The surface this binder covers is a mostly helical face of a phage tail assembly protein from Ignatzschineria rhizosphaerae, where hydrophobic patches lie among asparagines, glycines and charged side chains. The binder, an 84-residue miniprotein, meets it with its second and third helices.

Target: MSKKEEKINETITGVTLKLDEPVMIGEKEYTEITLKKPLAGNLKGISITQLQSGDTQQVMNFVSAVSDWPLPSVERLSLGDLNMINNIVLGFLFPKNLNDLVKGLQESGAEIQLLTTQAM

Starting binder: SKKKKIRELARQIEAIEKLARRLPPRFSRNVQRQIRFLRFLLRRISDDDDDDDDDDEDDIFFIRIFARLLQQTVRQFLSSSSSQ

Computed backbone of the complex, before any changes:
Amino acid sequence: MSKKEEKINETITGVTLKLDEPVMIGEKEYTEITLKKPLAGNLKGISITQLQSGDTQQVMNFVSAVSDWPLPSVERLSLGDLNMINNIVLGFLFPKNLNDLVKGLQESGAEIQLLTTQAM
Amino acid sequence: SKKKKIRELARQIEAIEKLARRLPPRFSRNVQRQIRFLRFLLRRISDDDDDDDDDDEDDIFFIRIFARLLQQTVRQFLSSSSSQ
Repeated sequence: MSKKEEKINETITGVTLKLDEPVMIGEKEYTEITLKKPLAGNLKGISITQLQSGDTQQVMNFVSAVSDWPLPSVERLSLGDLNMINNIVLGFLFPKNLNDLVKGLQESGAEIQLLTTQAM
Repeated sequence: SKKKKIRELARQIEAIEKLARRLPPRFSRNVQRQIRFLRFLLRRISDDDDDDDDDDEDDIFFIRIFARLLQQTVRQFLSSSSSQ
């Protein structure tokens, strides 16, 4: 097969988003954040109801839980970047819309890249 | 009803867009991207009247959460930047 259709069946493991406003963590500048597809353990101590209602603390806790960023670093994100990240993270909870979420964000101008288990 | 909820969301998104015009260019551009994304999602459910209502209710719920969070963020910024 020479077509690209095999990529449609690959499993999404996360996304990488380029930040509009980079964050300094220590002496290192971070220009992007990688968000992992949540597992049940990542939701430990997270109220899905509060997350869905937009509770700021729950949003930041969830972002930290699905990224390599500790909470104090997540708290340094710009408000616009945090909202974009939260939209992505909520999209993972409802995977029916994940491809449309990422496609819509890319078409809207976001520098976002899907991560998959492998390229076939 | 579904139509009423869609109209309410469209009005809320429009309100956010008006507020976003007062933002600095970089932040405004970020918010406009999110507005285009929300309108993309809203258009899809508006165009598909015979679709599964359960799917549409989930999509409407998501759009409402995204719009609420975006509006809150814009208002927080404008409130903090207008103080003195």

All structures and outcomes here are a structural model's predictions, plausible but untested. Each round mutates the parent, the best design so far. Mutations are always in the binder, and the residues they touch belong to the target.

Q: I'm tempted to drop D59L, which replaces a third-helix aspartate hydrogen-bonded to Asn97. Would I miss a better binder?

A: Yes, predicted binding is far better, and this becomes the parent. Leu59 makes no lasting contact, so its contacts don't explain the gain. Shedding a negative charge may be what helps.

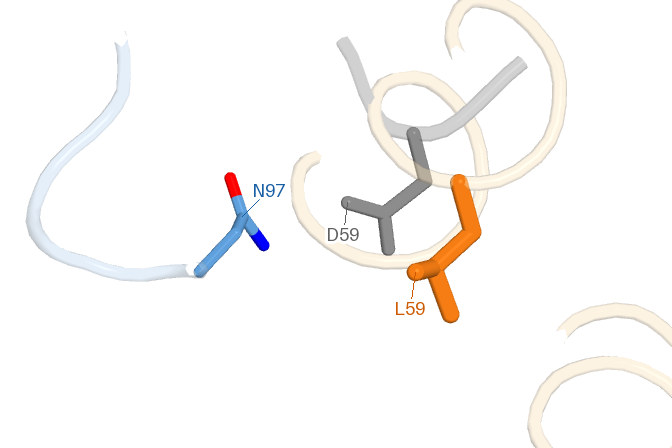
D59L beside Asn97, with the old side chain gray, the new one orange and target residues blue. Dashes in these pictures mark polar contacts in a single prediction; the discussion ignores those that don't recur across predictions.

Q: Arg68, in the third helix, hydrogen-bonds to the Ser53 backbone. What happens to binding with R68V?

A: It probably deteriorates, so the parent stays. Valine has no stable contact, and its short side chain cannot donate a hydrogen bond.

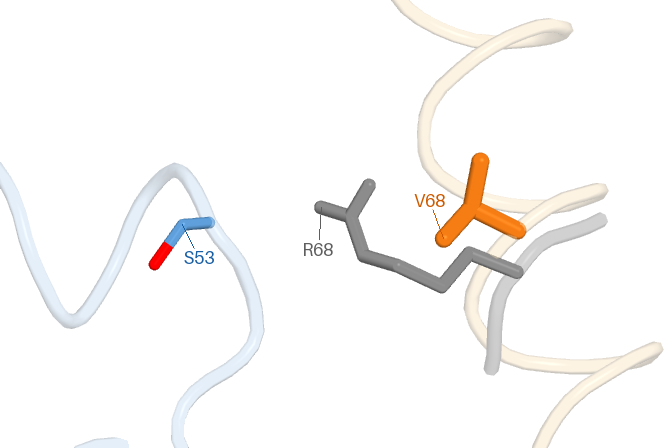
R68V near target Ser53.

Q: Does R68Q, replacing that same partner of Ser53, give better affinity than the parent has?

A: No, predicted affinity is poorer. Glutamine can donate hydrogen bonds but finds no regular partner, suggesting that arginine's reach or charge matters.

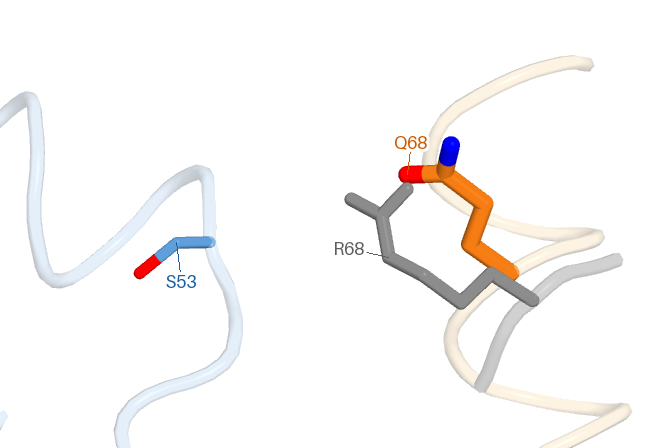
R68Q near target Ser53.

Q: Second-helix Arg33 forms a salt bridge with Asp20 and touches Met84, Ser108, Gly109 and Ala110. Third-helix Phe62 rests on Phe94, Asn97 and Leu101. Would skipping R33K/F62Y cost me a better binder?

A: No, predicted binding declines. Lys33 keeps the salt bridge but loses Ser108 and Ala110, while Tyr62 adds hydrogen bonds to Asn97 and the Phe94 backbone. Either mutation could be responsible.

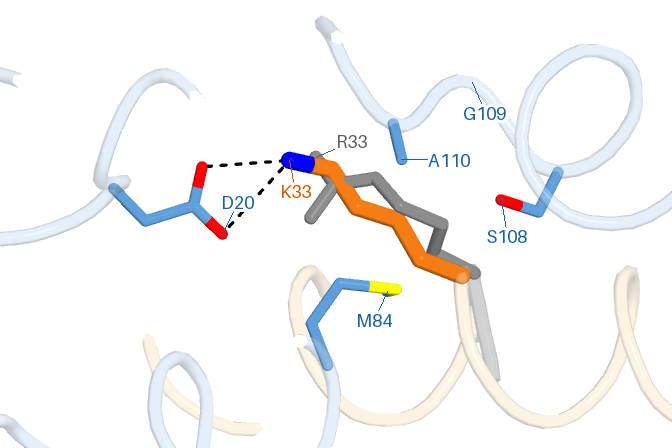
R33K with target Asp20, Met84 and Ser108 to Ala110.

Q: Phe66, in the third helix, lies against Asn87 and Leu90. How does binding respond to F66Y?

A: It probably deteriorates sharply. Tyrosine keeps both contacts and hydrogen-bonds to Asn87, but binder Gln34 loses its own bond to that residue. The hydroxyl may displace a better partner.

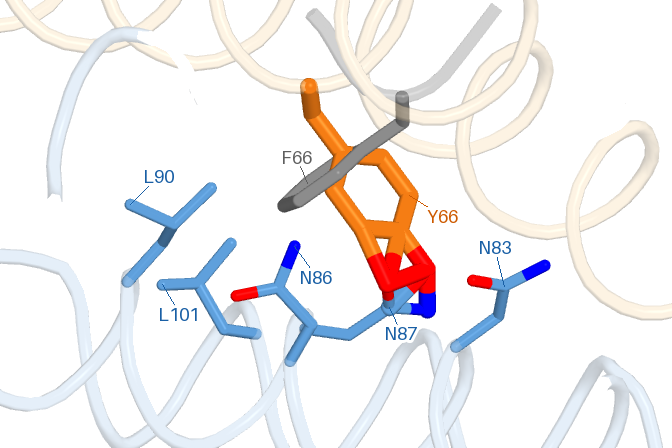
F66Y with target Asn87, Leu90 and neighbors.

Q: Leu41, in the second helix, touches Leu101. Does L41R improve affinity?

A: No, predicted affinity is much poorer. Arginine only grazes Asn97, Asp100 and Leu101, apparently giving up a hydrophobic contact without securing a salt bridge.

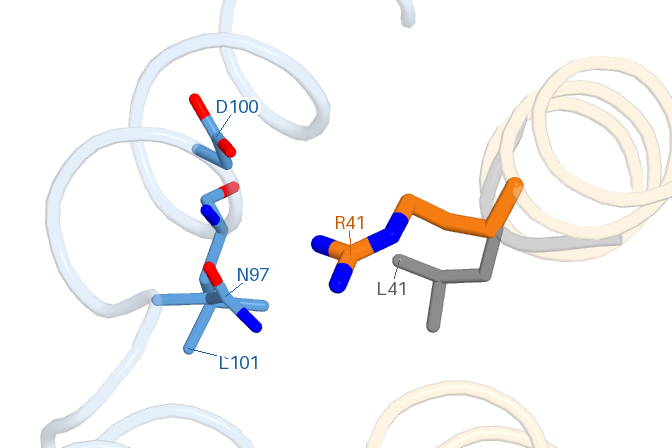
L41R near target Asn97, Asp100 and Leu101.

Q: Suppose I drop F66V, which removes the ring resting on Asn87 and Leu90. Would I miss a better binder?

A: Yes, it is predicted to bind better and becomes the parent. Valine touches only Asn87. A small nonpolar side chain may let the surrounding interface settle more comfortably.

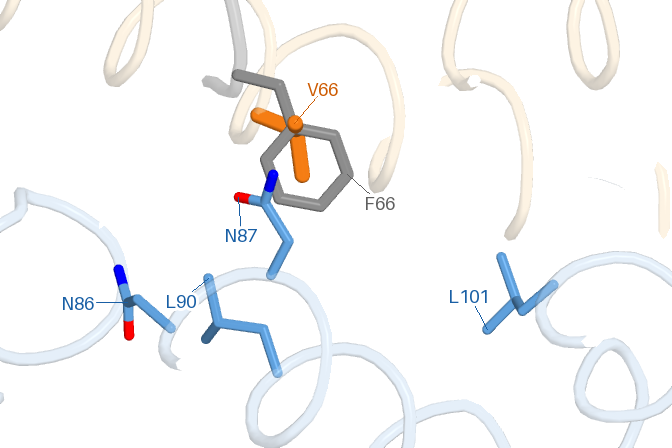
F66V with target Asn86, Asn87, Leu90 and Leu101.

Q: Arg33 pairs with Asp20 and touches Ser108 to Ala110. Arg44, also in the second helix, pairs with Asp100 near the like-charged Lys103. What happens with R33D/R44K?

A: Binding probably deteriorates greatly. The model cannot place this binder reliably, so its contacts are unknown. Repulsion between Asp33 and target Asp20 is plausible, but the mutations cannot be separated.

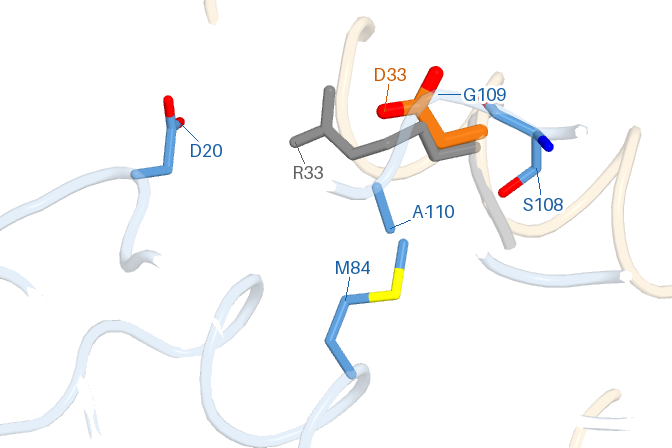
R33D with target Asp20, Met84 and Ser108 to Ala110.

Q: Ile65, in the third helix, leans on Gln52. Does I65V raise affinity?

A: No, predicted affinity is poorer. Valine still touches Gln52, so the contacts explain little, though the smaller side chain may fit less snugly.

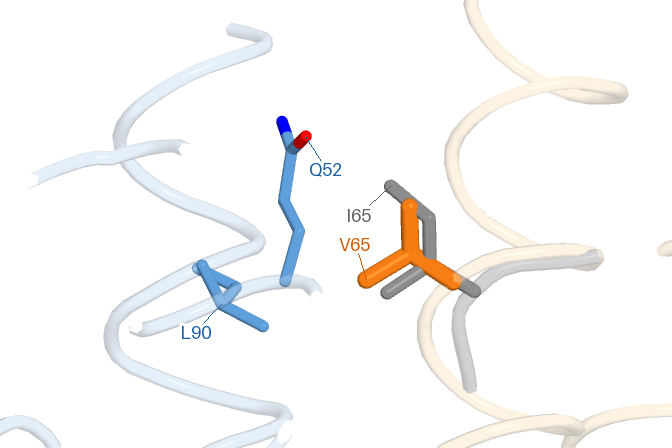
I65V near target Gln52 and Leu90.

Q: Third-helix Asp55 touches Lys96 and hydrogen-bonds to Asn97 through backbone, while Val66 touches Asn87. Would omitting D55L/V66H mean missing a better binder?

A: No, predicted binding declines steeply. Leu55 touches Lys96 and Asn97 without the hydrogen bond. His66 contacts Asn86, Asn87 and Leu90 and bonds to Asn87. A polar ring here recalls Tyr66, though Leu55 may share the blame.

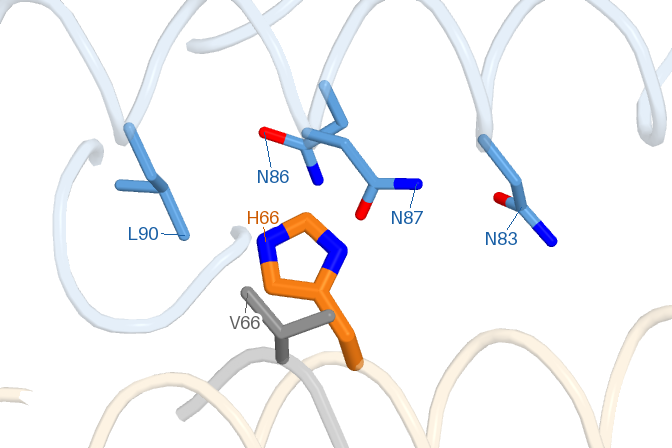
V66H with target Asn83, Asn86, Asn87 and Leu90.

Q: What happens when R33M alone replaces the arginine that pairs with Asp20 and touches Ser108 to Ala110?

A: Binding probably deteriorates sharply. Methionine contacts Met84, Ser108 and Gly109 but cannot form a salt bridge. Binder Arg29 pairs with Asp20 instead, and binder Asn30 loses its bond there. Position 33 seems to need its own positive charge.

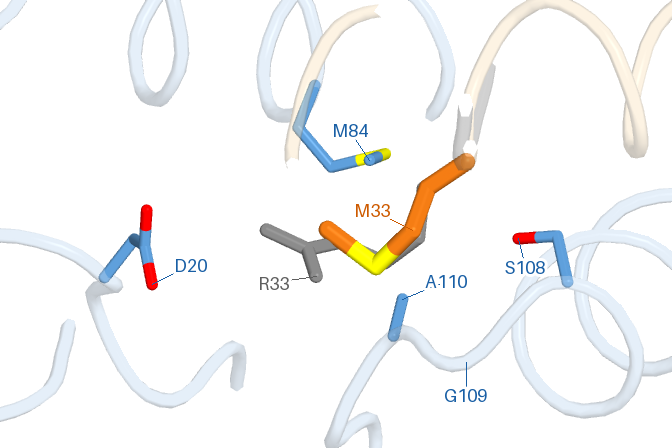
R33M with target Asp20, Met84 and Ser108 to Ala110.

Q: With Arg33 on Asp20 and Ser108 to Ala110, and Val66 on Asn87, does R33K/V66T beat the parent's affinity?

A: No, predicted affinity is poorer. Lysine again keeps the salt bridge but loses Ser108 and Ala110, and threonine only brushes Asn87 and Leu90. Lost packing, added polarity or both could account for it.

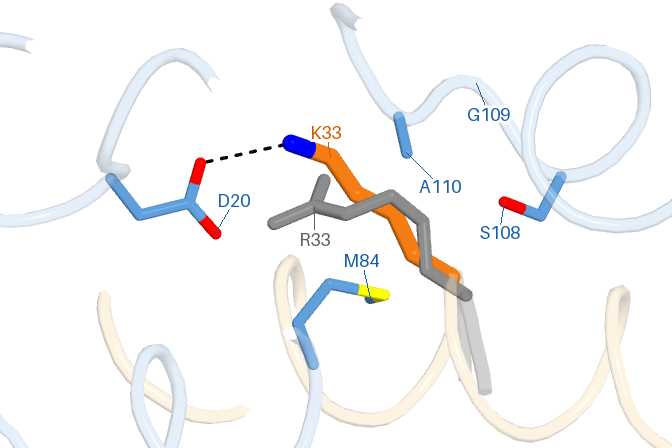
R33K with target Asp20, Met84 and Ser108 to Ala110.

Q: Leu59 now rests against Asn97. If I drop L59R, do I miss a better binder?

A: No, predicted binding is about the same, and the parent stays. Arginine gains a salt bridge with Asp100, while binder Leu41 loses Leu101 and binder Asp55 loses its bond to Asn97. Since leucine and arginine both serve, the original aspartate may have been repelled by Asp100.

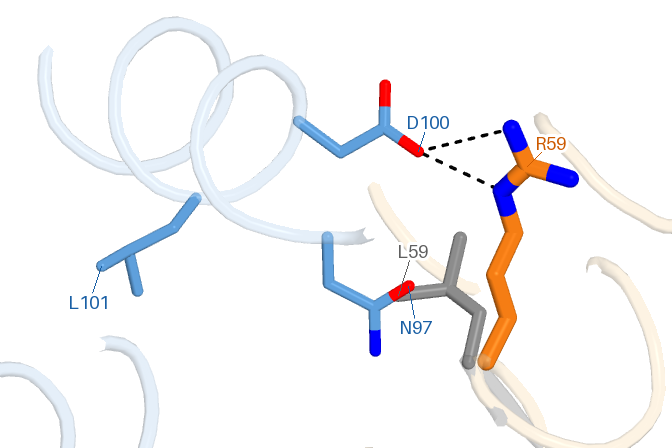
L59R near target Asn97, Asp100 and Leu101.

Q: In the third helix, Phe61 touches Phe94 and Leu69 touches Gly54. What does F61L/L69F do to binding?

A: Binding probably improves, and this becomes the parent. Leu61 keeps Phe94, while Phe69 spreads across Gly54, Thr56, Val59, Asn83 and Asn86. The ring may fill spare room, although neither mutation is tested alone.

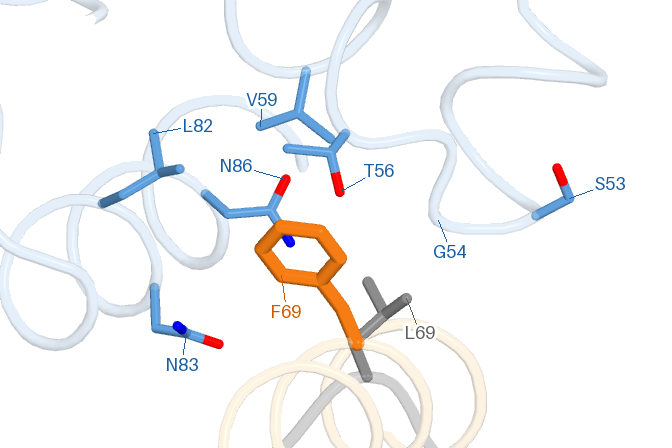
L69F with target Gly54, Thr56, Val59, Asn83 and Asn86.

Q: First-helix Lys3 has no lasting target contact, while second-helix Phe37 lies on Asn87, Leu101, Gly104 and Leu105. Does K3R/F37Y give better affinity?

A: No, predicted affinity is poorer. Arg3 also lacks a partner, and Tyr37 keeps the same neighbors. The contacts offer little explanation, but a hydroxyl may suit this largely nonpolar patch poorly.

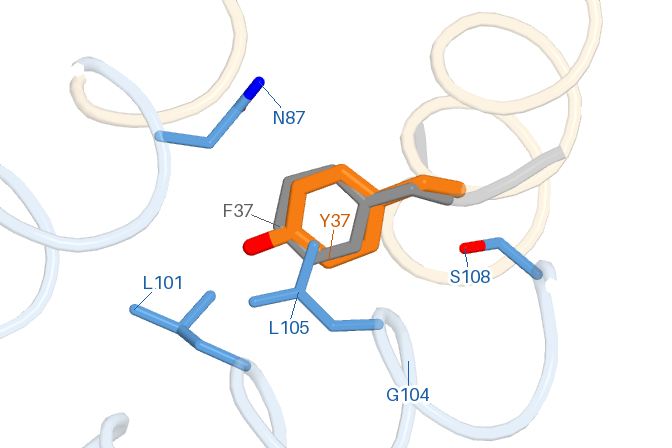
F37Y with target Asn87, Leu101, Gly104 and Leu105.

Q: In the third helix, Ile65 touches Gln52 and Leu90, and Leu70 touches Asn83. Would dropping I65Q/L70T forfeit a better binder?

A: No, predicted binding falls a long way. Gln65 merely skims Gln52, Ser53 and Leu90, and Thr70 hardly reaches Asn83. Together, the polar replacements appear to loosen the helix's packing.

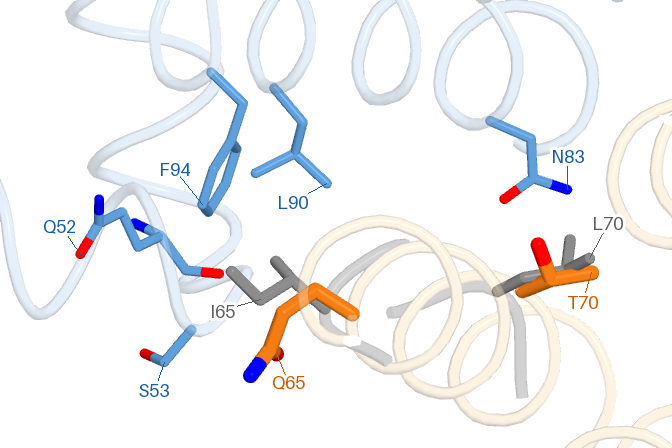
I65Q/L70T near target Gln52, Ser53, Asn83 and Leu90.

Q: Asp58, in the third helix, sits against Phe94. What happens to binding with D58L?

A: It probably deteriorates. Leucine still touches Phe94, but binder Asp55 trades its bond to Asn97 for a salt bridge with Lys96. The cause is unclear, though a negative charge may be useful near that lysine.

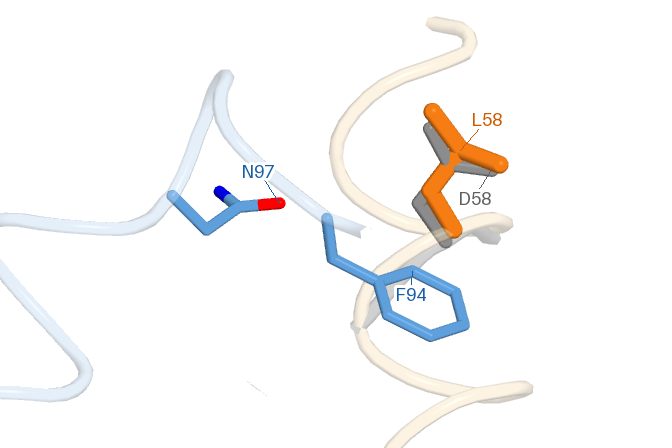
D58L near target Phe94 and Asn97.

The best design carries D59L/F61L/V66 in place of the original Phe66, together with L69F. It has a confidently modelled interface and is predicted to bind far better than the start.

Final binder: SKKKKIRELARQIEAIEKLARRLPPRFSRNVQRQIRFLRFLLRRISDDDDDDDDDDEDLILFIRIVARFLQQTVRQFLSSSSSQ

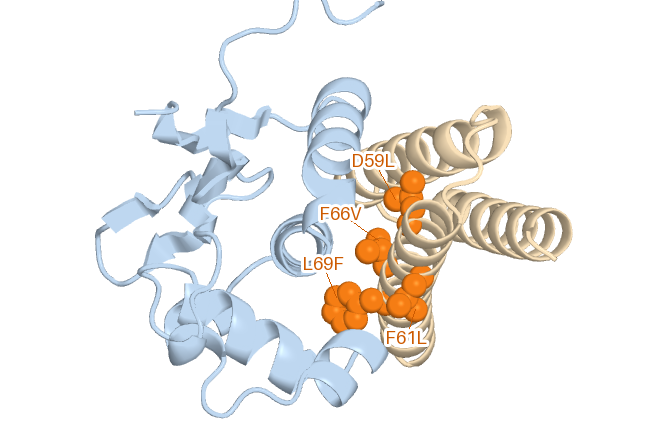
The final complex, with the target pale blue, the binder pale orange and side chains that differ from the start as orange spheres.

On the binder's second helix, the predictions favor Arg33 opposite target Asp20, hydrophobic Phe37 and Leu41 over target Leu101, and Gln34 bonded to target Asn87. Binder Arg44 supplies another salt bridge, to target Asp100.

On the third helix, they favor leucine or arginine over aspartate at 59, isoleucine at 65 and a small nonpolar residue at 66. Leu61 and Phe69 are favored as a pair, with the ring reaching toward target Val59. Binder Phe62 and Leu70 add packing. Asp58 and Arg68 seem worth keeping, although Arg68 has no steady contact in the final model.

The predictions argue against removing the positive charge at 33, adding one at 41, or placing polar rings at 66. An extra hydrogen bond to target Asn87 is no sure gain, since both variants that make one from position 66 are predicted to bind far worse.